# A minibinder interface on a cyanobacterial DUF3143 protein

The target was a DUF3143 domain-containing protein from Cyanobacteriota, and the sequence used may represent a single domain of it. Its binding site combined helical residues, part of a strand and several loops.

Target sequence: MPLLSPDAPLYNHTLPQIEQWLKDQGCQQDEAQPHCWHVQRPSWQAELSLDVEQITVRYIAASENRQDVQRSFKYSLSREDIEQAVFSGP

The starting design was an 89-residue minibinder: SEVENMSEEEREEWAIALRILQFVYRVVKNGGRSFSEEELREAMALADILGSEELKRYLRAFREAVKRGEIGLRVFLRGVRALRKALRR

Structure prediction before any mutation:
């Protein structure tokens, strides 16, 4: 399924389009919780949640004292803005 | 961990909530084609077990959205919200 233009707001995407985008970024969907995803990169890992008002990202043990770092992004942002903000890491 | 100390009752409530969310998810993913009135009745009974009037209200609205062919991202996300509220009581 082709993705929408990267400058389209995320809320203009269908659920399958968002899911394909996440898969393309290397994310894996949680087996029991269909709104939850995780990603492992060489120097960081994160859990993503599709919430009603925003995507929430929790970077695991990402601070200097190994606490989680959490960020949230509104669906009104473009897919490319969210992509850059999330997948560049904590 | 406090998650690991979850009571048997709390674990059962989580399992019930996830069954409802998985039903909604399957229907949304297939554009309504997998919708079944029998499965909706089961989801309503599960919502009764959770004691959640908001979740029952959501499921009735979900049924109407399916009938109108108006199911997608927002319908799914509202389901996530309703289930989280049901578990918080």
């Amino acid at each position: 399924m082709p993705l929408l233009s990267p400058d389209a707001p995320l809320y203009n995407h269908t659920l399958p389009q968002i899911e394909q985008w996440l898969k393309d970024q290397g994310c894996q969907q949680d087996e029991a919780q269909p709104h939850c995803w995780h990603v492992q990169r060489p120097s960081w890992q994160a859990e993503l949640s599709l919430d009603v008002e925003q995507i929430t990202v929790r970077y695991i043990a990402a601070s200097e004292n190994r606490q989680d770092v959490q960020r949230s992004f509104k669906y009104s942002l473009s897919r490319e803005d969210i992509e850059q903000a999330v997948f560049s890491g904590p | 961990s406090e998650v690991e100390n979850m009571s048997e009752e709390e674990r059962e409530e989580w399992a019930i909530a996830l069954r409802i969310l998985q039903f909604v998810y399957r229907v949304v993913k297939n554009g309504g084609r997998s919708f079944s009135e029998e499965e909706l009745r089961e989801a309503m009974a599960l919502a009764d077990i959770l004691g959640s009037e908001e979740l029952k209200r959501y499921l009735r609205a979900f049924r109407e959205a399916v009938k109108r062919g108006e199911i997608g991202l927002r319908v799914f996300l509202r389901g996530v919200r309703a289930l989280r509220k049901a578990l918080r009581r």

All structures and binding outcomes described here were computed, and none was measured.

Binder helix 1 lay against the target's A32–H35 loop and reached target L15, E19 and Q29. Binder helix 4 shared that loop and L15, and also met target I18, Y75 and the stretch from S49 to V52. Each variant was made from the current lead, initially the starting design, and compared with it.

## Leucines of helices 1 and 4

The first swap, L77Q, replaced a helix 4 leucine that rested against target L50, D51, V52 and Y75. Predicted affinity fell sharply, and no reliable bound arrangement emerged. Glutamine is similar in size to leucine, but its polar amide probably suited this largely nonpolar patch poorly.

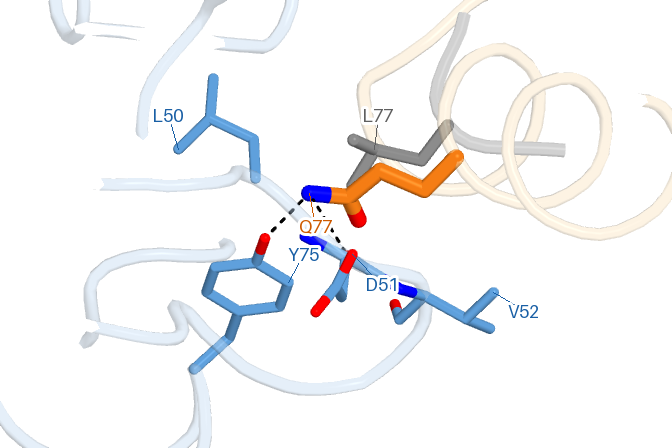
L77Q is shown beside target L50, D51, V52 and Y75, with the old side chain gray, the new one orange and target residues blue. Only one of the repeated predictions is pictured each time, with dashes for its possible hydrogen bonds; a bond that most other predictions lack is treated as absent in the text.

On helix 1, L18R/L21F changed the leucines that touched target Q33 and target P34 and H35, respectively. The variant ranked far lower and could not be placed with confidence. Either the added charge or the larger ring may have disturbed the fit against the loop.

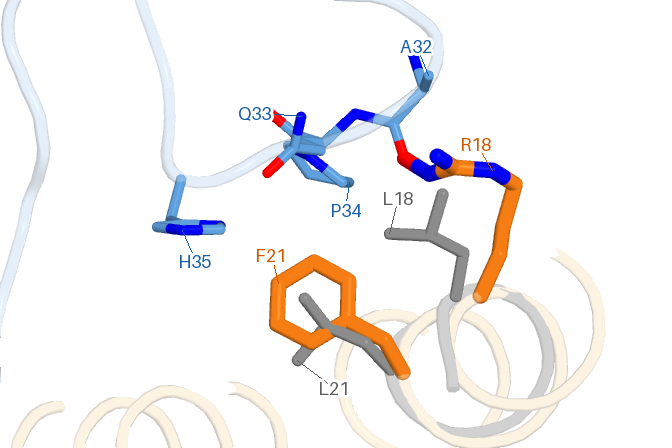
L18R/L21F is shown with target A32, Q33, P34 and H35.

L21I/L77W altered both helices, at the leucine against target P34 and H35 and the one against L50, D51, V52 and Y75. It was predicted to bind much more weakly, and its position on the target was uncertain. Tryptophan's bulk and isoleucine's branching near the backbone were both plausible causes that this pairing could not separate.

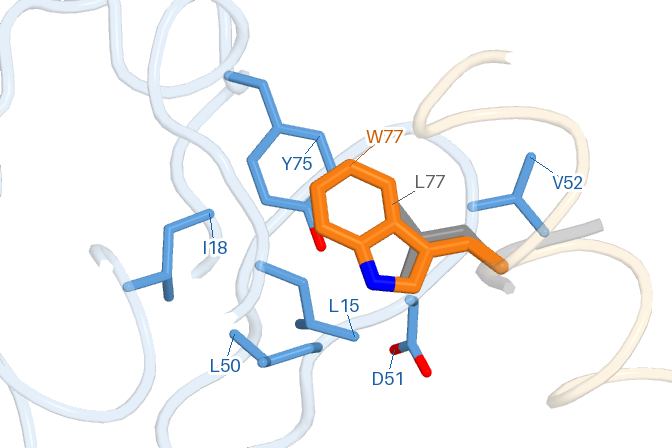
The L77W swap is shown among target L15, I18, L50, D51, V52 and Y75.

## Along helix 4

R84K exchanged an arginine that hydrogen-bonded to target S49 and formed a salt bridge with D51. Predicted affinity was essentially unchanged, and the swap was not kept. Lysine preserved the salt bridge but lost the hydrogen bond, while binder L77 lost contact with target D51. Neither lost interaction appeared to matter much.

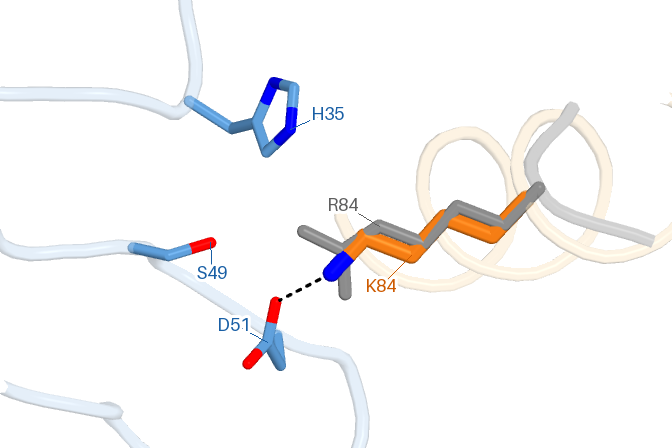
R84K is shown with target H35, S49 and D51.

The same exchange at another position, R74K, involved an arginine that only grazed target Y11. This variant came out level with the current lead and was set aside. Lysine made no persistent target contact, suggesting that the original one had contributed little.

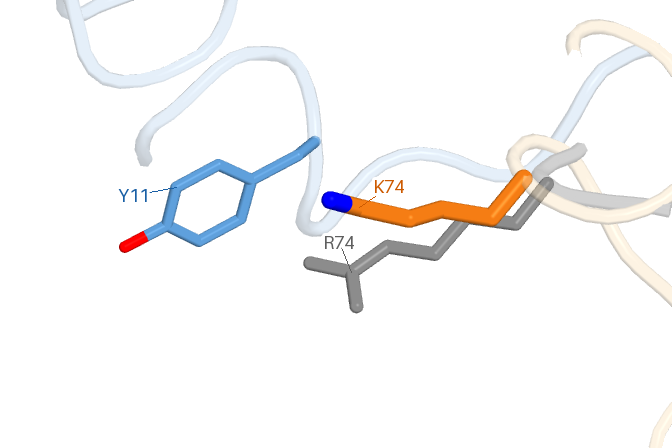
R74K is shown near target Y11.

R84N put a short, neutral amide in place of the arginine bonded to target S49 and D51. The predicted effect was neutral, leaving the lead as it was. Asparagine merely brushed D51, so even the salt bridge seemed dispensable, perhaps because water competes well for such charged groups.

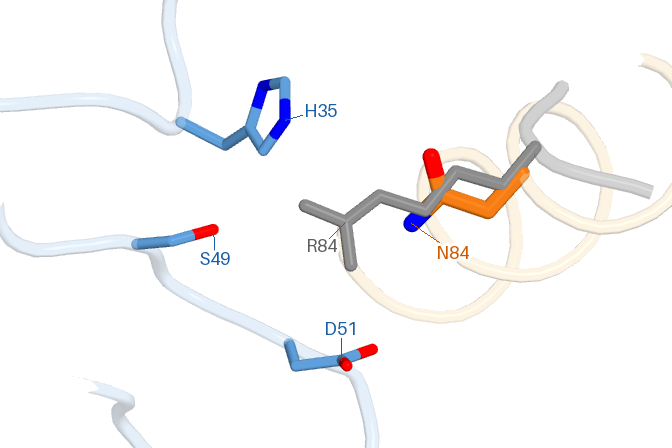
R84N is shown alongside target H35, S49 and D51.

V80R introduced a long, charged side chain where a compact valine sat against target H35. The variant came out far behind in the prediction, without a well-defined complex. There was probably too little room for arginine, or too little water to accommodate its charge.

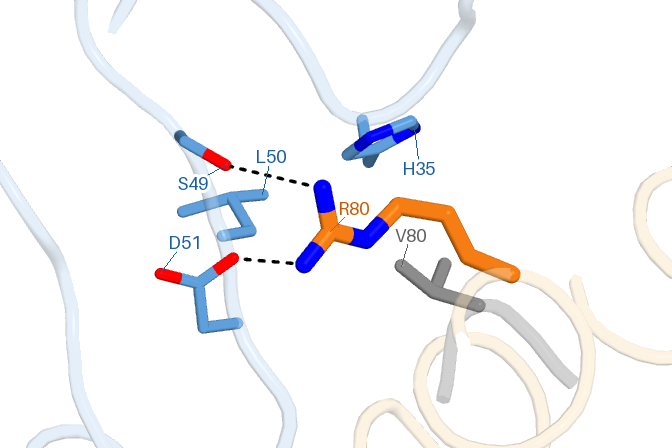
V80R is shown with target H35, S49, L50 and D51.

In L73H/F76Y, the replaced leucine had contacted target L15 and I18, and the phenylalanine had contacted L15, P34 and H35. Predicted affinity fell steeply, and the binder found no dependable placement. Both swaps brought polar groups to a mostly hydrophobic surface, a likely penalty that could not be assigned to either alone. The starting design remained the current lead.

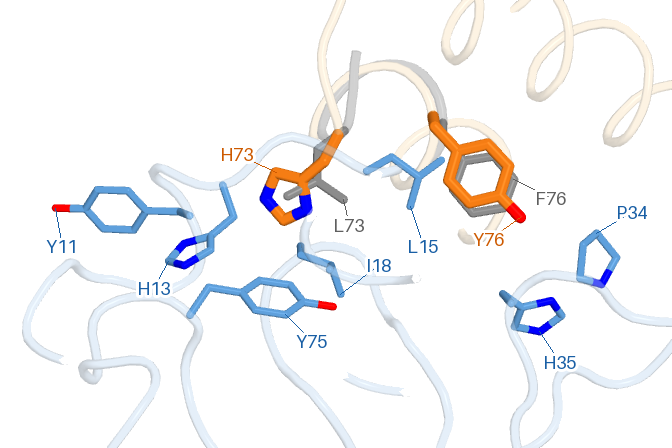
L73H/F76Y is shown with target residues including L15, I18, P34 and H35.

## Helix 1 and the target's A32–H35 loop

W14Y replaced a tryptophan that made only glancing contact with target Q33. Predicted affinity rose, and this variant became the current lead. Tyrosine both lay against Q33 and hydrogen-bonded to it. Its smaller ring and terminal hydroxyl probably matched this polar loop residue better than the indole had.

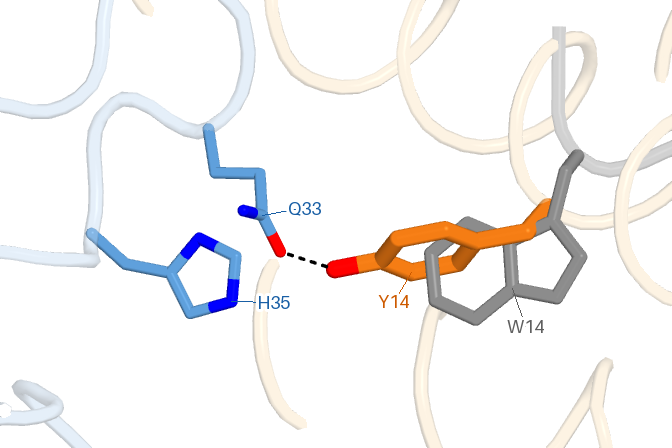
W14Y is shown beside target Q33 and H35.

With Y14 carried forward, Q22N shortened a glutamine that hydrogen-bonded to the backbone of target A32. The variant ranked about the same and was not adopted. Asparagine retained the bond and also touched target P34, so either amide length seemed adequate.

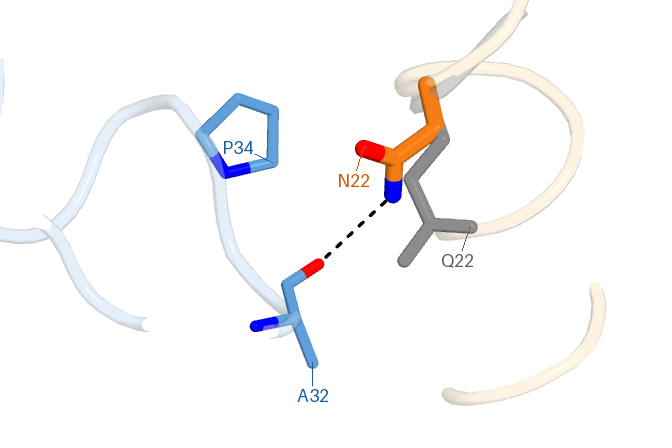
Q22N is shown with target A32 and P34.

## The patch around target L50, V52 and Y75

L77I substituted an isomer for the leucine lying against target L50, D51, V52 and Y75. The predicted effect was strongly negative, and no trustworthy binding geometry resulted. Because size and hydrophobicity were nearly preserved, shape was the likely cause: isoleucine branches closer to the backbone and fills space differently.

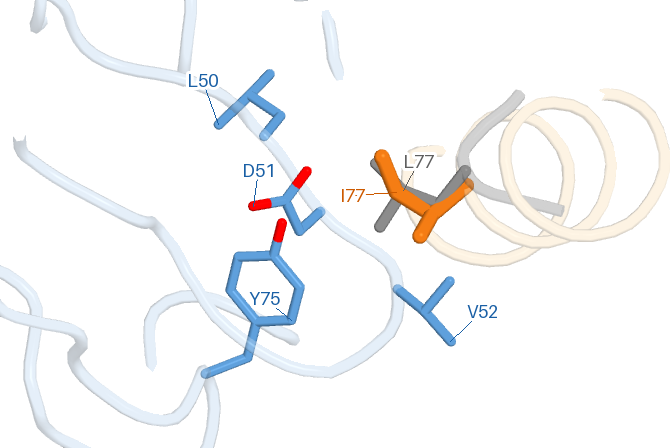
L77I is shown against target L50, D51, V52 and Y75.

L21F/L77E enlarged the leucine touching target P34 and H35 and placed an acid where the other met L50, D51, V52 and Y75. The variant ranked far lower, with no convincing bound structure. A carboxylate among nonpolar groups and near target D51 was plausibly costly, although the phenylalanine may also have contributed.

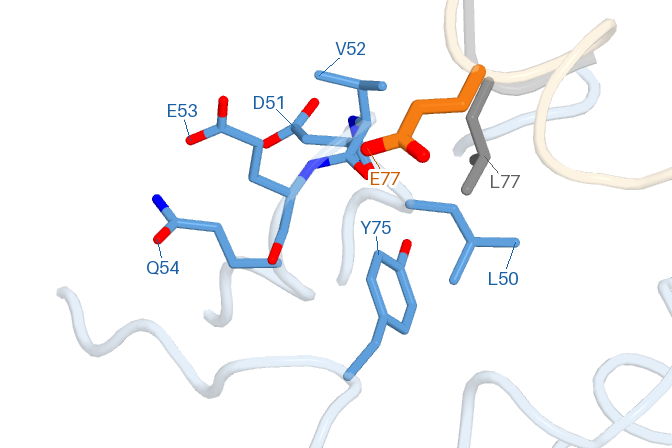
L77E is shown with the variant overlaid on the earlier design's pose, near target L50, D51, V52, E53, Q54 and Y75.

L77A cut the leucine on the same patch back to a methyl group. This design was predicted to bind far more weakly. Alanine still touched target D51 and V52 but no longer reached L50 or Y75. Binder L73 picked up those residues, and binder V28 met target L15. Meanwhile, binder Y14 and L18 lost their packing against target Q33, and binder L21 lost H35. The binder may have shifted to fill the gap at the expense of its fit along the loop.

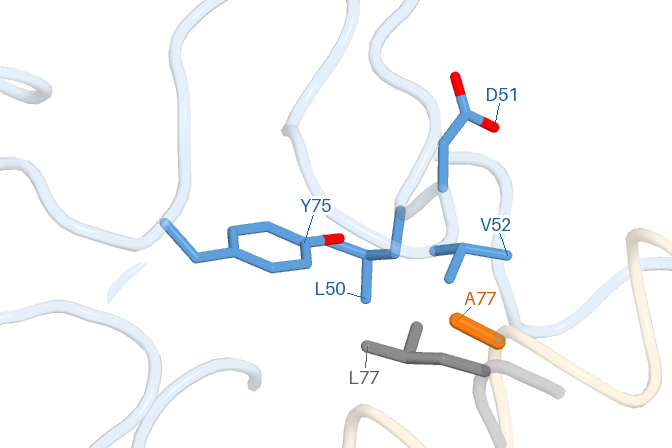
L77A is shown with target L50, D51, V52 and Y75.

Y25F/L77I paired the isoleucine swap at this patch with removal of a hydroxyl on helix 1. Binder Y25 had leaned on target L15, E19 and P34 and hydrogen-bonded to E19 and Q29. The pair came out far behind in the prediction and could not be positioned reliably. Phenylalanine cannot make those hydrogen bonds, but L77I alone had already caused a large drop, so the hydroxyl's value remained unknown.

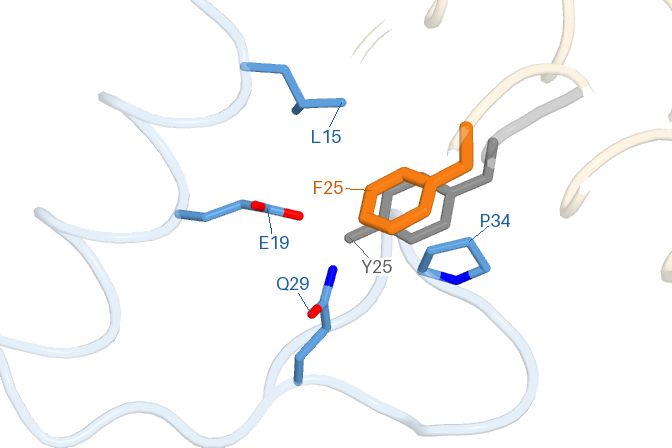
The Y25F swap is shown with target L15, E19, Q29 and P34.

L77M offered a flexible, unbranched hydrophobic chain in place of the leucine contacting target L50, D51, V52 and Y75. Predicted affinity fell by a wide margin, and the binding mode was unresolved. Together with the other swaps here, this suggested that the patch required leucine's particular shape as well as its nonpolar character. The W14Y design remained the current lead.

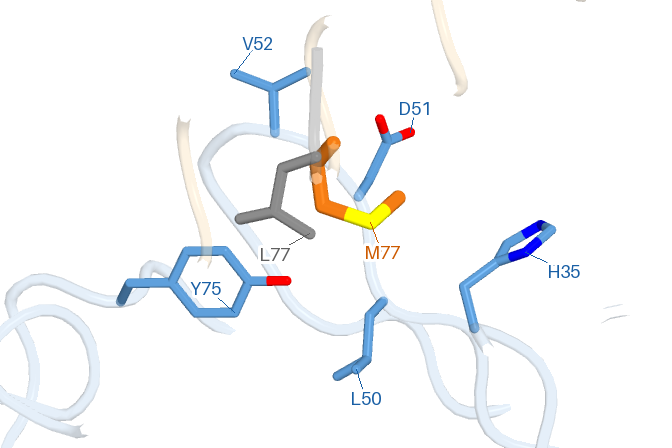
L77M is shown among target H35, L50, D51, V52 and Y75.

## The flanks near target Q33 and D51

Y14R/Q22N changed the tyrosine engaged with target Q33 and the glutamine bonded to the backbone of A32. The variant ranked lower and was dropped. Arginine made no lasting target contact, whereas asparagine again held A32 and touched P34. Since Q22N alone had been neutral, loss of the tyrosine's interactions was the likelier explanation.

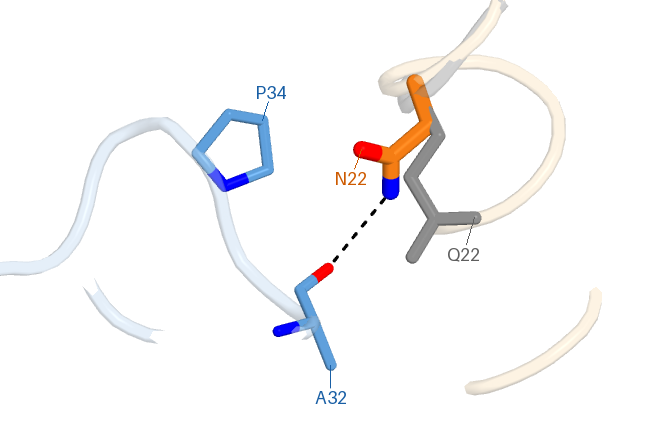
The Q22N swap is shown beside target A32 and P34.

I16L/R84K altered a helix 1 isoleucine with no consistent target contact, together with the arginine bonded to target S49 and D51. The variant was predicted to bind more tightly and became the current lead. Binder L16 likewise made no regular contact, K84 kept the salt bridge but not the bond to S49, and binder L77 lost its contact with target D51. These contacts did not explain the gain. R84K had been neutral in the starting design, which hinted at a role for I16L, perhaps through leucine's greater preference for helices, but that swap was never tested alone.

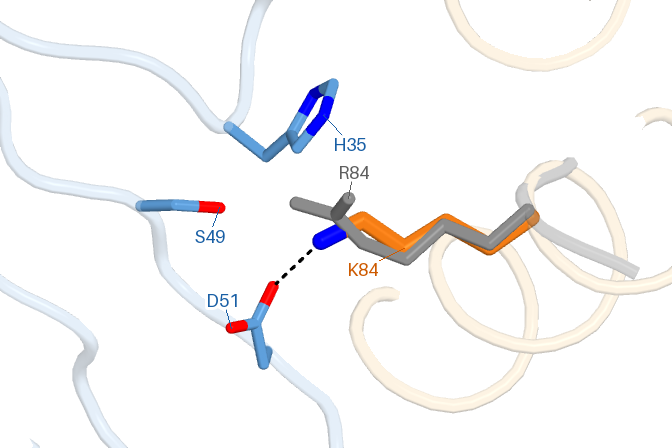
The R84K swap is shown near target H35, S49 and D51.

## The interface as a whole

The best design overall carried W14Y/I16L/R84K. It ranked far higher than the starting design, and its interface was predicted with confidence. In that model, binder Q22 also touched target P34, and binder R74 hydrogen-bonded to the backbone of target V52.

Final sequence: SEVENMSEEEREEYALALRILQFVYRVVKNGGRSFSEEELREAMALADILGSEELKRYLRAFREAVKRGEIGLRVFLRGVRALKKALRR

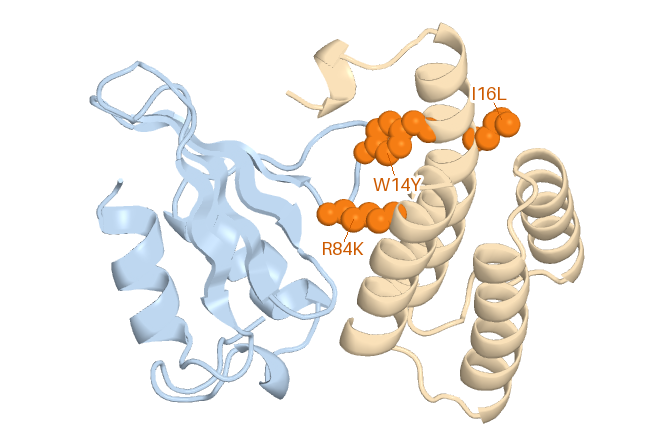
The final complex is shown with the target pale blue, the binder pale orange and the side chains that differ from the start as orange spheres.

The predictions favored a closely fitted hydrophobic core on helix 4. The clearest preference was for leucine at binder position 77, against target L50, V52 and Y75, where glutamine, isoleucine, alanine and methionine each carried a large penalty. At position 80, compact valine was much preferred to arginine against target H35. Binder L18, L21, L73 and F76 extended the nonpolar face, although evidence for keeping them came only from paired swaps. Binder Y25 and K29 supplied polar partners for target E19, but their individual contributions were untested.

Around that core, the predictions favored tyrosine at position 14 for target Q33, and leucine at 16 in combination with lysine at 84. They tolerated either amide at 22, either arginine or lysine at 74, and even a neutral asparagine at 84. The changes to avoid, by these predictions, were those that added charge, polarity or bulk to the nonpolar face, or that reshaped its central leucine, however conservative the swap appeared.